Recognition of a Cas6 C-terminal domain by a nanobody

The surface covered by this nanobody combines helices, a strand and the N-terminal loop of its target, the CRISPR associated protein Cas6 C-terminal domain-containing protein of Megamonas funiformis. All structures and binding outcomes here are computed predictions, with no assay behind them.

Target sequence: MPRKIIEFIYTLTPMIIKAENGYWKNCMSQEEFEQRFIINLTKKINNFKGDINDKDEINIEKFYSTIEFLNKTPVPMKYKNIKLLGDKVRLAVLDDEKSQEMAYLSLGVGLGEMNSRGAGFVNYRWL

Starting nanobody: EVQLVESGGGLVQAGGSLRLSCVASGIDVELDIMAWYRQPPGNERDWVATIVLRYSLYADSVKGRFTVSRDNAKNTLYLQMNSLEPEDTATYYCWDLFSGIWGQGTLVTVSS

A model of the two together, with the target as the first chain:
């Protein structure tokens, strides 16, 4: 049986990418944000591999063709006595094997930071 | 139709081990993303472990003690639980991400 092809990944809870002094749009371009998003995901996946048995590092390139921001304003997520500001996004996933592997792993690890606190959990649509 | 049936729960003393099984039908465990969750008495359901592709992911509270695995020939997901603590007491559920289906749960009680 062939694996399901993931067409979209979208956030159920806000995706957090921490930026110096608050929300990322105050200090970086969308291109910089996307690079940080990819770096964050790469580190999470490689950390889990290192925790288990697999020392081979995954070198992640952009696995989606488009990113759509579904929020007009920053989306707050409360954490203790502070508010973290995040985004609701939808990614159009590329259909090549490496991109599909990344889509599958993203469903397991979540997007962005603070996943242990419920941030950045995602859902999907497949073909 | 997708069906997940957990088994292997029971009463065990702290420091002991149990292996939970989740027999699946209607899906192929090798090709899916599957997880274990647990619901302690009077609490919400907490994530325990996920298996995706060749990778296994764990909540911090169980890392090094629990191992998730598959037996593709038996279409079964496993959770090996070692060094059990009273805080591991919960009903454990198998979950399949693509179908969204949960099993009925299997109770694990860890006595001190």
């Amino acid at each position: 049986m062939p694996r399901k092809i993931i067409e979209f990944i979208y956030t159920l809870t806000p995706m957090i990418i921490k930026a110096e002094n608050g929300y990322w749009k105050n200090c970086m371009s969308q291109e910089e944000f996307e690079q940080r998003f990819i770096i964050n995901l790469t580190k999470k996946i490689n950390n889990f591999k290192g925790d288990i048995n697999d020392k081979d590092e995954i070198n992640i390139e952009k696995f989606y063709s488009t990113i759509e921001f579904l929020n007009k304003t920053p989306v707050p997520m409360k954490y203790k006595n502070i508010k973290l500001l995040g985004d609701k996004v939808r990614l159009a996933v590329l259909d090549d094997e490496k991109s599909q592997e990344m889509a599958y792993l993203s469903l397991g690890v979540g997007l962005g930071e603070m996943n242990s606190r419920g941030a950045g959990f995602v859902n999907y649509r497949w073909l | 139709e997708v069906q997940l049936v957990e088994s292997g729960g029971g009463l065990v003393q702290a420091g002991g081990s149990l292996r939970l099984s989740c027999v699946a039908s209607g899906i192929d465990v090798e090709l899916d993303i599957m997880a274990w969750y647990r619901q302690p008495p009077g609490n919400e359901r907490d994530w325990v472990a996920t298996i995706v592709l060749r990778y296994s992911l764990y909540a911090d509270s169980v890392k090094g003690r629990f191992t998730v695995s598959r037996d593709n020939a038996k279409n079964t997901l496993y959770l090996q639980m070692n060094s059990l603590e009273p805080e591991d007491t919960a009903t454990y559920y198998c979950w399949d991400l693509f179908s969204g289906i949960w099993g009925q749960g299997t109770l694990v009680t860890v006595s001190s």

Numbering is sequential along each chain and follows no antibody scheme. Initially, the binder's CDR1 loop lies by target Arg3, CDR2 covers the helices bearing Phe48, Tyr104 and Leu105, and CDR3 reaches the strand at Tyr124. Each variant is made from, and compared with, the best design so far, called the working design.

1. I33V, L57F and F98H together are predicted to improve binding. Binder Val33 keeps the contacts with target Tyr104 and Leu107. Binder Phe57 retains Phe48 and Val109 and trades Gly108 for Ile45, Lys49 and Leu105, suggesting that a ring spans these helices well. Binder His98 gives up Lys4, Ile6 and Tyr104, reaches Trp126 and hydrogen-bonds to Tyr124 through its side chain. A backbone hydrogen bond also forms between binder Ser56 and target Gly50. No replacement can be credited alone, and all three enter the working design.

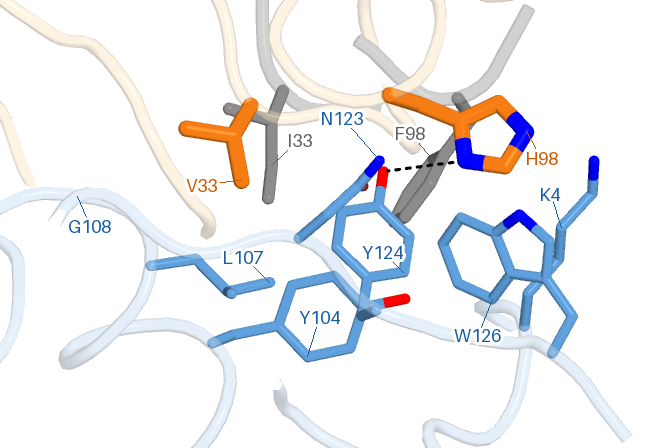
F98H and I33V near target Tyr104, Leu107, Tyr124 and Trp126, with old side chains gray, new ones orange and target residues blue. Throughout, dashed lines are the polar contacts of just the one model drawn; the text goes by what most predictions agree on, which may be fewer bonds.

2. The L53R variant is predicted to bind worse. Binder Leu53 rests against target Arg3, Glu101, Tyr104 and Leu105, whereas arginine keeps only Tyr104 and the pose shifts. A long cationic side chain probably fits poorly on this partly nonpolar patch beside Arg3. Leucine stays.

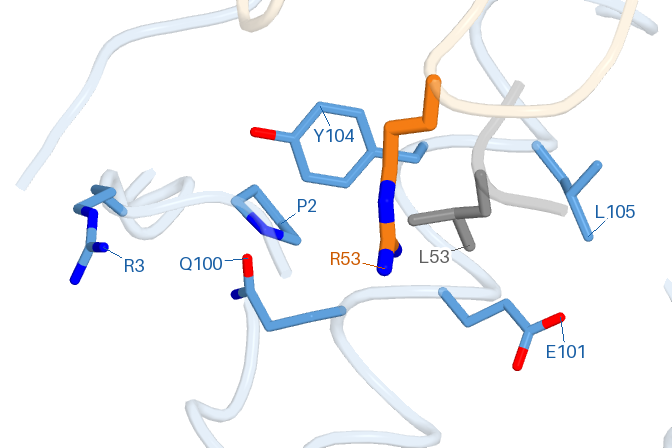
L53R with target Arg3, Glu101, Tyr104 and Leu105.

3. Combining V33Q, L53Y and Y55S gives a variant far inferior by the score. The original side chains cover target Tyr104, Leu105 and Leu107, among others. The variant cannot be placed reliably on the target, so a loss of nonpolar fit is only an inference. The working design stands.

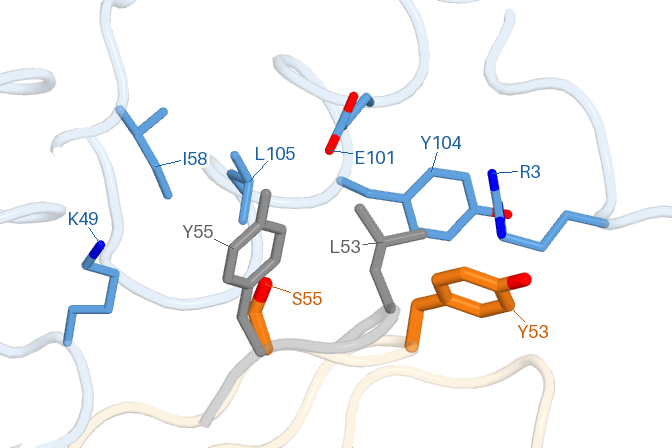
L53Y and Y55S, laid onto the earlier pose, with target Lys49, Tyr104 and Leu105.

4. F57I with H98A is predicted to impair binding greatly. In the working design, binder Phe57 lies across target Phe48, Leu105 and Val109, while binder His98 engages Tyr124 and Trp126. Removing both rings plausibly leaves two regions underfilled, although no dependable pose is available to show it. Both rings are kept.

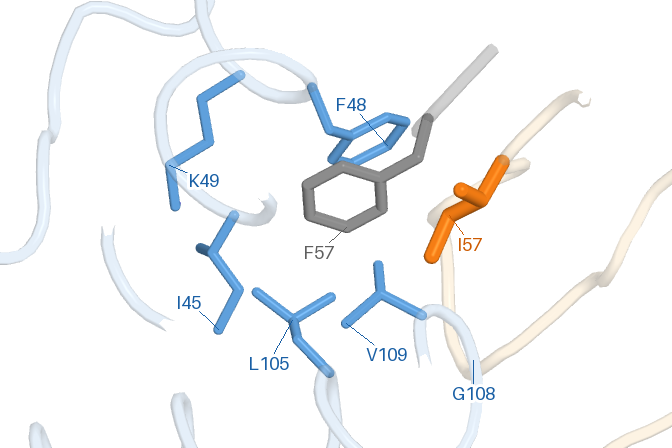
F57I among target Ile45, Phe48, Leu105 and Val109.

5. With L53Q and F57Q, the nanobody is predicted to bind much worse. Two hydrophobic binder side chains that share target Leu105 become amides, which are costly to bury without hydrogen-bond partners. That cost may explain why no clear binding geometry emerges. Neither replacement is retained.

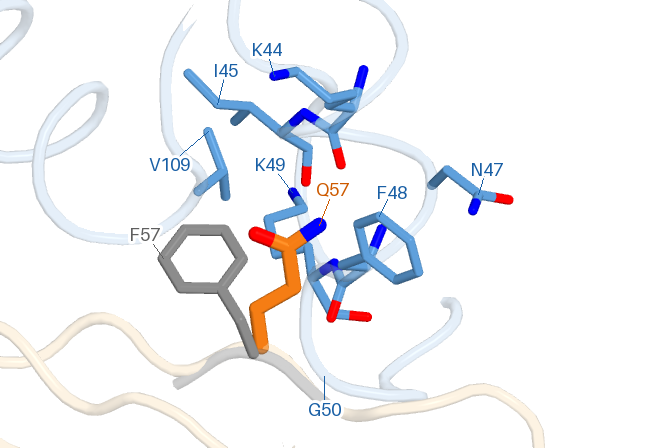
F57Q, overlaid on the earlier pose, with target Ile45, Phe48, Lys49 and Val109.

6. The variant carrying L31F, V52A and Y58W is far inferior by the score. Beforehand, binder Leu31 touches target Arg3, binder Val52 touches Tyr104, and binder Tyr58 pairs its backbone with that of Phe48. Enlarging two side chains while trimming the third may spoil the fit, but the new contacts are too uncertain to tell. The variant is dropped.

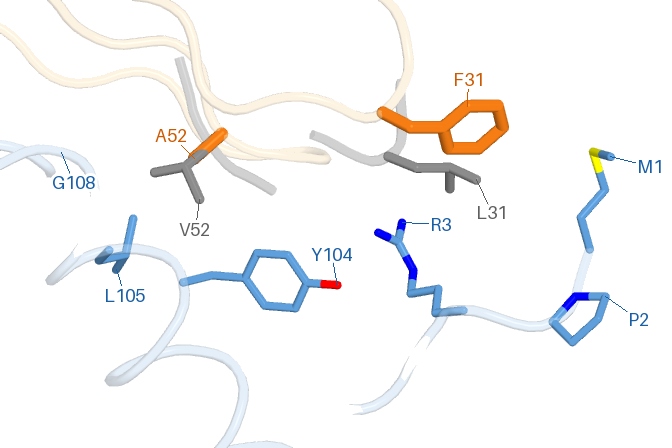
L31F and V52A with target Pro2, Arg3 and Tyr104.

7. D32W, R54K and F57M are predicted to impair binding severely. They alter the binder residues that respectively hydrogen-bond to target Tyr124, form a salt bridge with Glu101 and cover the patch around Phe48. Lysine preserves charge and methionine hydrophobicity, so shape may matter, including the bulk of tryptophan. Without a trustworthy pose the cause remains open, and the working design is unchanged.

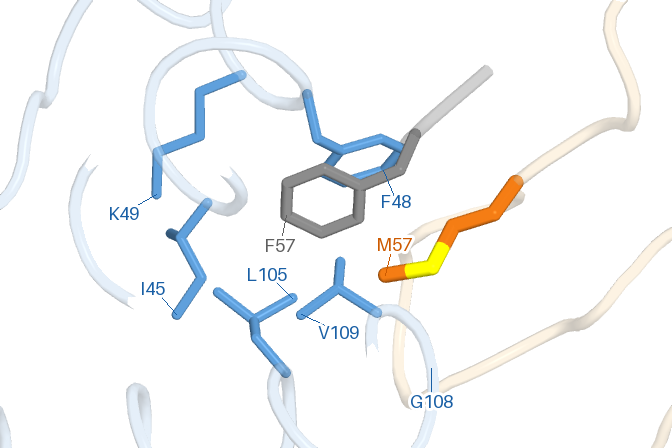
F57M beside target Phe48, Lys49, Leu105 and Val109.

8. L31R, L53I and S56T yield a variant predicted to bind far worse. Binder Arg31 leaves target Arg3, perhaps through charge repulsion, and only grazes Met1 and Pro2. Binder Ile53 keeps Arg3 and Tyr104 but loses Glu101 and Leu105, and binder Thr56 lacks the backbone bond to Gly50. The losses are spread across the interface, and none of the replacements is adopted.

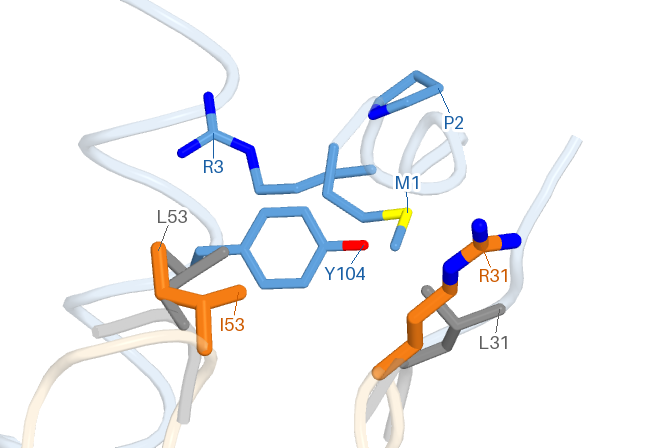
L53I and L31R, with the old binder superimposed, near target Met1, Pro2, Arg3 and Tyr104.

9. The combination of L31I, R54N and Y55H is much inferior by the score and is set aside. It removes the charge that binder Arg54 offers target Glu101 and shrinks the ring that binder Tyr55 lays against Lys49, Ile58 and Leu105. Either could matter, as could the change beside target Arg3, but the modelled complex is too uncertain to distinguish them.

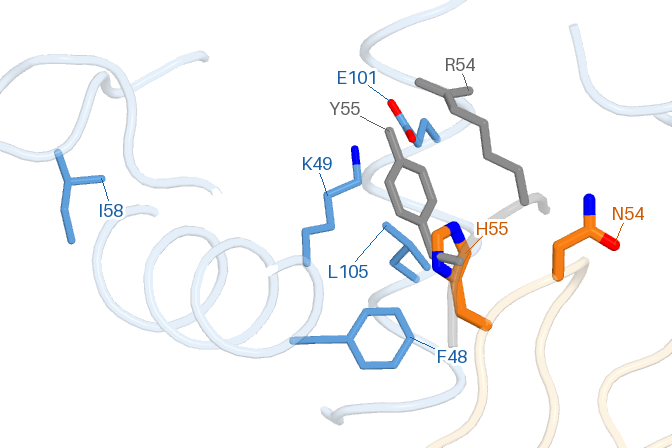
Y55H and R54N with target Lys49, Ile58, Glu101 and Leu105.

10. When L31I is joined by S56N and F57Y, the nanobody is predicted to bind much worse. The former residues contact target Arg3, Gly50 and the Phe48 patch, and their successors have no reliable placement. One possibility is that the hydroxyl of binder Tyr57 is unwelcome in largely nonpolar surroundings. The working design stays as it is.

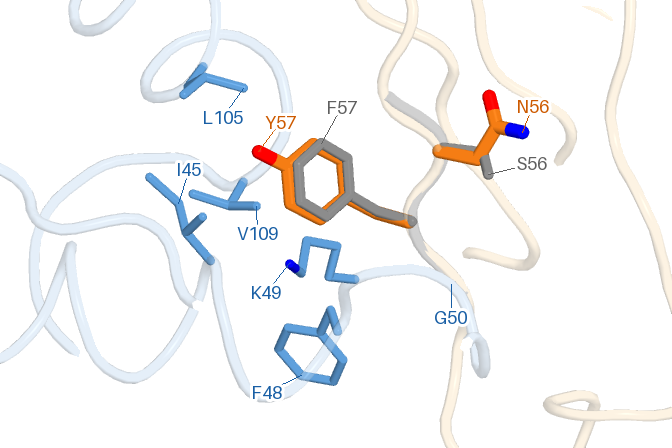
F57Y and S56N, laid onto the earlier pose, with target Phe48, Gly50 and Val109.

11. D28Y, V52L and S56G are predicted to impair binding sharply and are not kept. Binder Asp28 only brushes target Met1, whereas binder Val52 sits against Tyr104 and binder Ser56 bonds to the Gly50 backbone. Crowding by leucine or a loop loosened by glycine is conceivable, but the variant has no credible pose in which to check either idea.

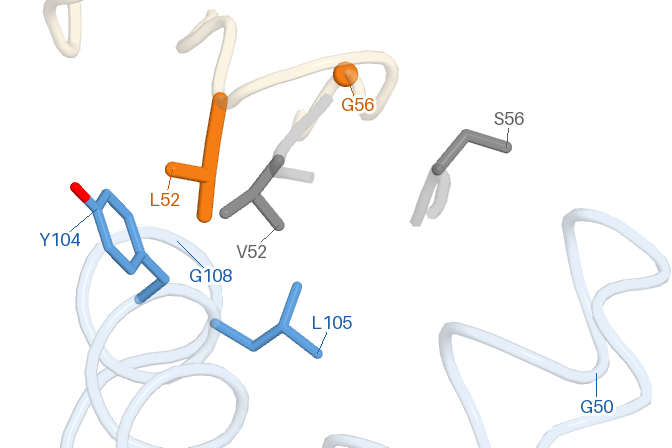
V52L and S56G with target Gly50, Tyr104 and Leu105.

12. L97Q is superior by the score. Binder Leu97 touches target Leu107 and Tyr124; glutamine gives up Leu107, keeps Tyr124 and hydrogen-bonds to the Val122 backbone. Next door, binder His98 exchanges its bond to Tyr124 for a backbone bond to Asn123. The amide appears to suit the polar backbone of this strand, and Gln97 joins the working design.

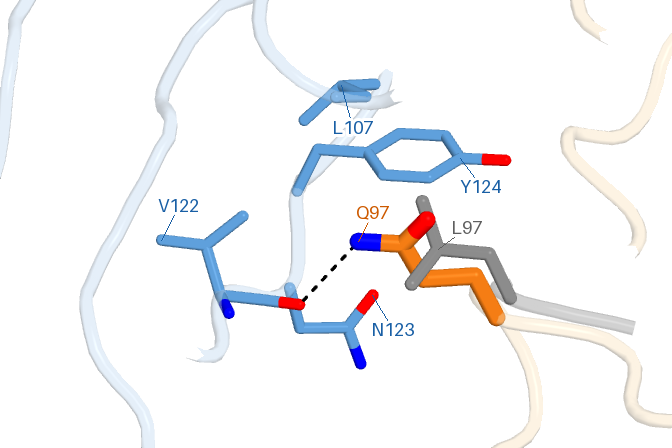
L97Q with target Leu107, Val122, Asn123 and Tyr124.

13. The variant with L31D and D32S is predicted to bind better. Binder Leu31 by now touches only target Lys4, while aspartate contacts both Lys4 and Arg3 and forms a salt bridge with the latter. Binder Asp28 and Glu30 also gain salt bridges to Arg3. Binder Ser32 loses its predecessor's contact with Trp126 and scarcely reaches Tyr124. Charge complementarity with the basic loop is the likely benefit, and both replacements are carried forward.

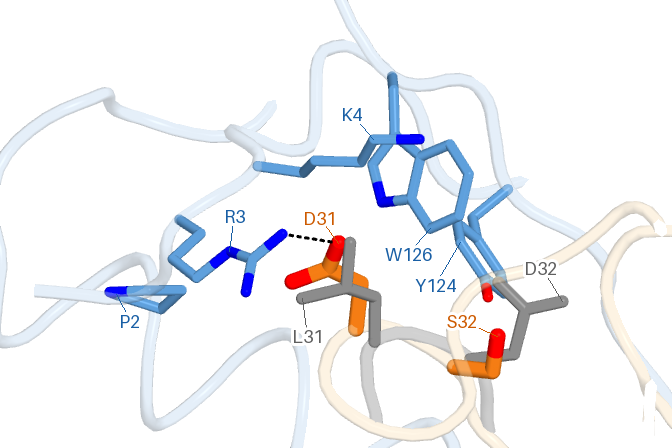
L31D and D32S with target Arg3, Lys4, Tyr124 and Trp126.

14. Y55R with Y58F is far inferior by the score. Binder Tyr55 lies on target Ile58 and Leu105, a nonpolar setting that may disfavor arginine. Binder Tyr58 touches Gly50 and bonds to Phe48 through its backbone, as phenylalanine could in principle also do. No firm pose separates the two effects, and both tyrosines remain.

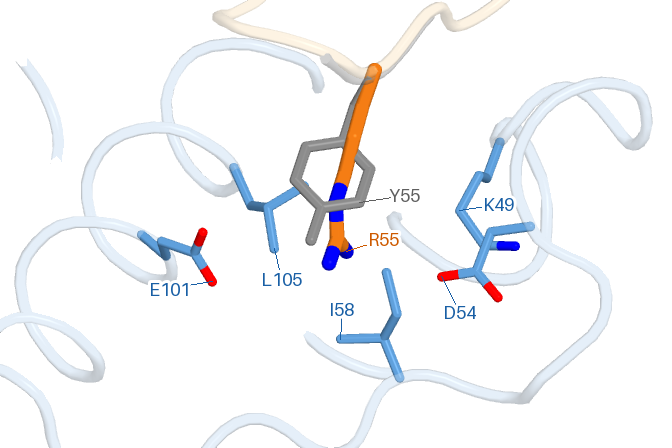
Y55R, overlaid on the earlier pose, with target Lys49, Ile58 and Leu105.

15. D31I is predicted to impair binding. Isoleucine still touches target Lys4 but loses Arg3, and the salt bridges from binder Asp28 and Glu30 to Arg3 disappear as well. This isolated replacement suggests that binder Asp31 helps hold the whole acidic stretch against the target loop. Aspartate is retained.

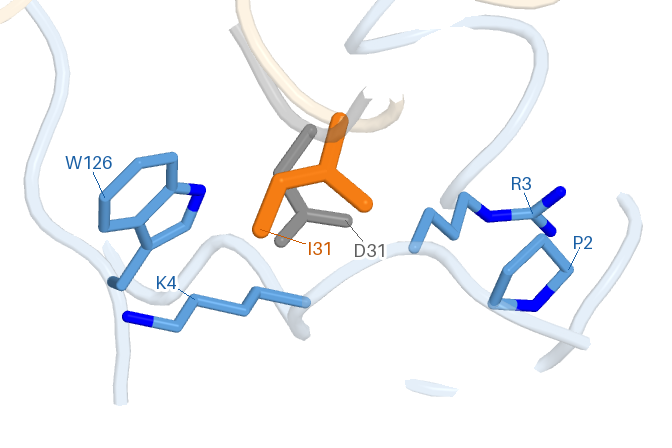
D31I near target Pro2, Arg3, Lys4 and Trp126.

16. S32G leaves predicted binding about the same. Serine and glycine alike make only marginal contact with target Tyr124, while binder Asp31 gains a contact with Trp126. The serine side chain seems to contribute little, and the working design keeps it.

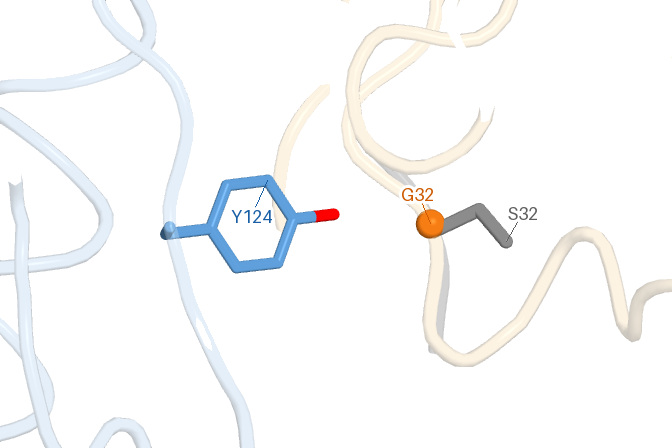
S32G beside target Tyr124.

17. Together, D28E, S56I and Q97L are predicted to improve binding. Binder Glu28 maintains the salt bridge to target Arg3, while binder Ile56 loses the Gly50 backbone bond and only skims Phe48. Binder Leu97 trades the Val122 bond for contact with Leu107 and Asn123 and a backbone bond to Asn123, still touching Tyr124. Binder Val33 gains a backbone bond to Tyr124. Closer pairing with the strand may offset the losses, but leucine cannot take the credit, since glutamine is favored when tested alone in variant 12. All three replacements are adopted.

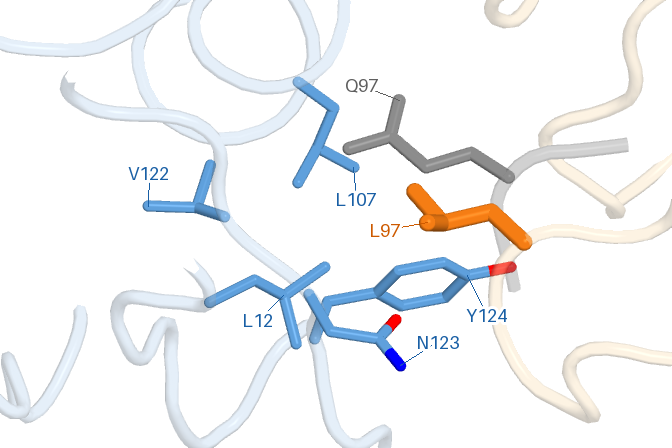
Q97L with target Leu107, Val122, Asn123 and Tyr124.

18. With V52F, Y55K and F57N, the nanobody is predicted to bind far worse. It takes a different pose, in which binder Phe52 keeps target Tyr104 and adds Glu101. Binder positions 55 and 57 both leave Phe48 and Leu105: lysine forms salt bridges with target Asp54 and Asp56 but approaches the like-charged Lys49, and asparagine rests on target Asp54. The new ion pairs apparently do not repay the lost aromatic packing, and the variant is discarded.

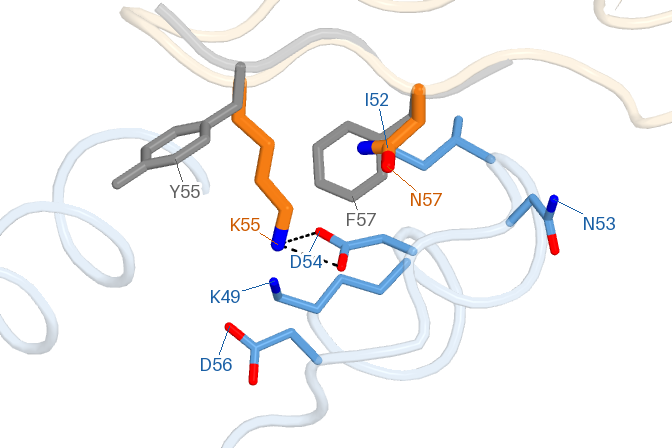
Y55K and F57N, with the old binder superimposed, near target Lys49, Asp54 and Asp56.

The best design overall is variant 17, which is far superior to the starting nanobody by the score and has a confidently predicted interface. Its net replacements are D28E, L31D, D32S, I33V, S56I, L57F and F98H.

Final nanobody: EVQLVESGGGLVQAGGSLRLSCVASGIEVEDSVMAWYRQPPGNERDWVATIVLRYIFYADSVKGRFTVSRDNAKNTLYLQMNSLEPEDTATYYCWDLHSGIWGQGTLVTVSS

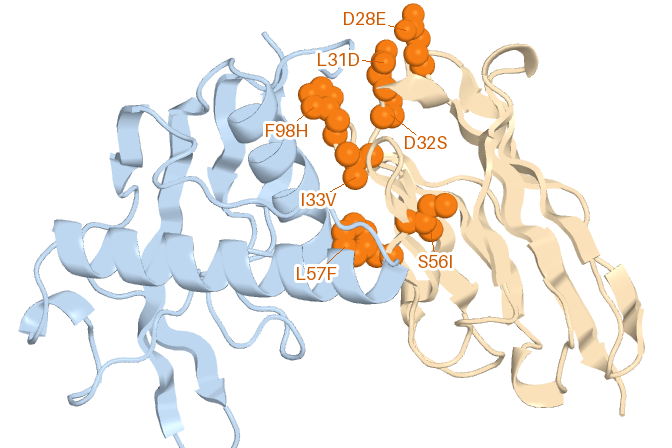
The final complex, with the target pale blue, the binder pale orange and side chains that differ from the start as orange spheres.

The predictions favor a binder that matches each part of this surface with its own chemistry. Opposite target Arg3 and Lys4, they favor acidic side chains at binder positions 28, 30 and 31, with the most direct evidence for Asp31. At binder position 32, serine and glycine serve about equally.

Over the helices, they favor nonpolar Val52 and Leu53 of the binder against target Tyr104, and aromatic Tyr55 and Phe57 against target Phe48 and Leu105, with binder Arg54 pairing with target Asp54 and Glu101. Of these binder residues only Leu53 is tested alone, so the rest are supported as a group.

Along the strand at target Tyr124, they favor a compact Val33 and a His98 ring on the binder, together with hydrogen bonds involving the backbone. Binder position 97 accepts glutamine or leucine, depending on context.

The changes to avoid, by these predictions, are placing positive charge near target Arg3, removing the acid at binder position 31, and exchanging the hydrophobic and aromatic residues of CDR2 for small polar or charged ones.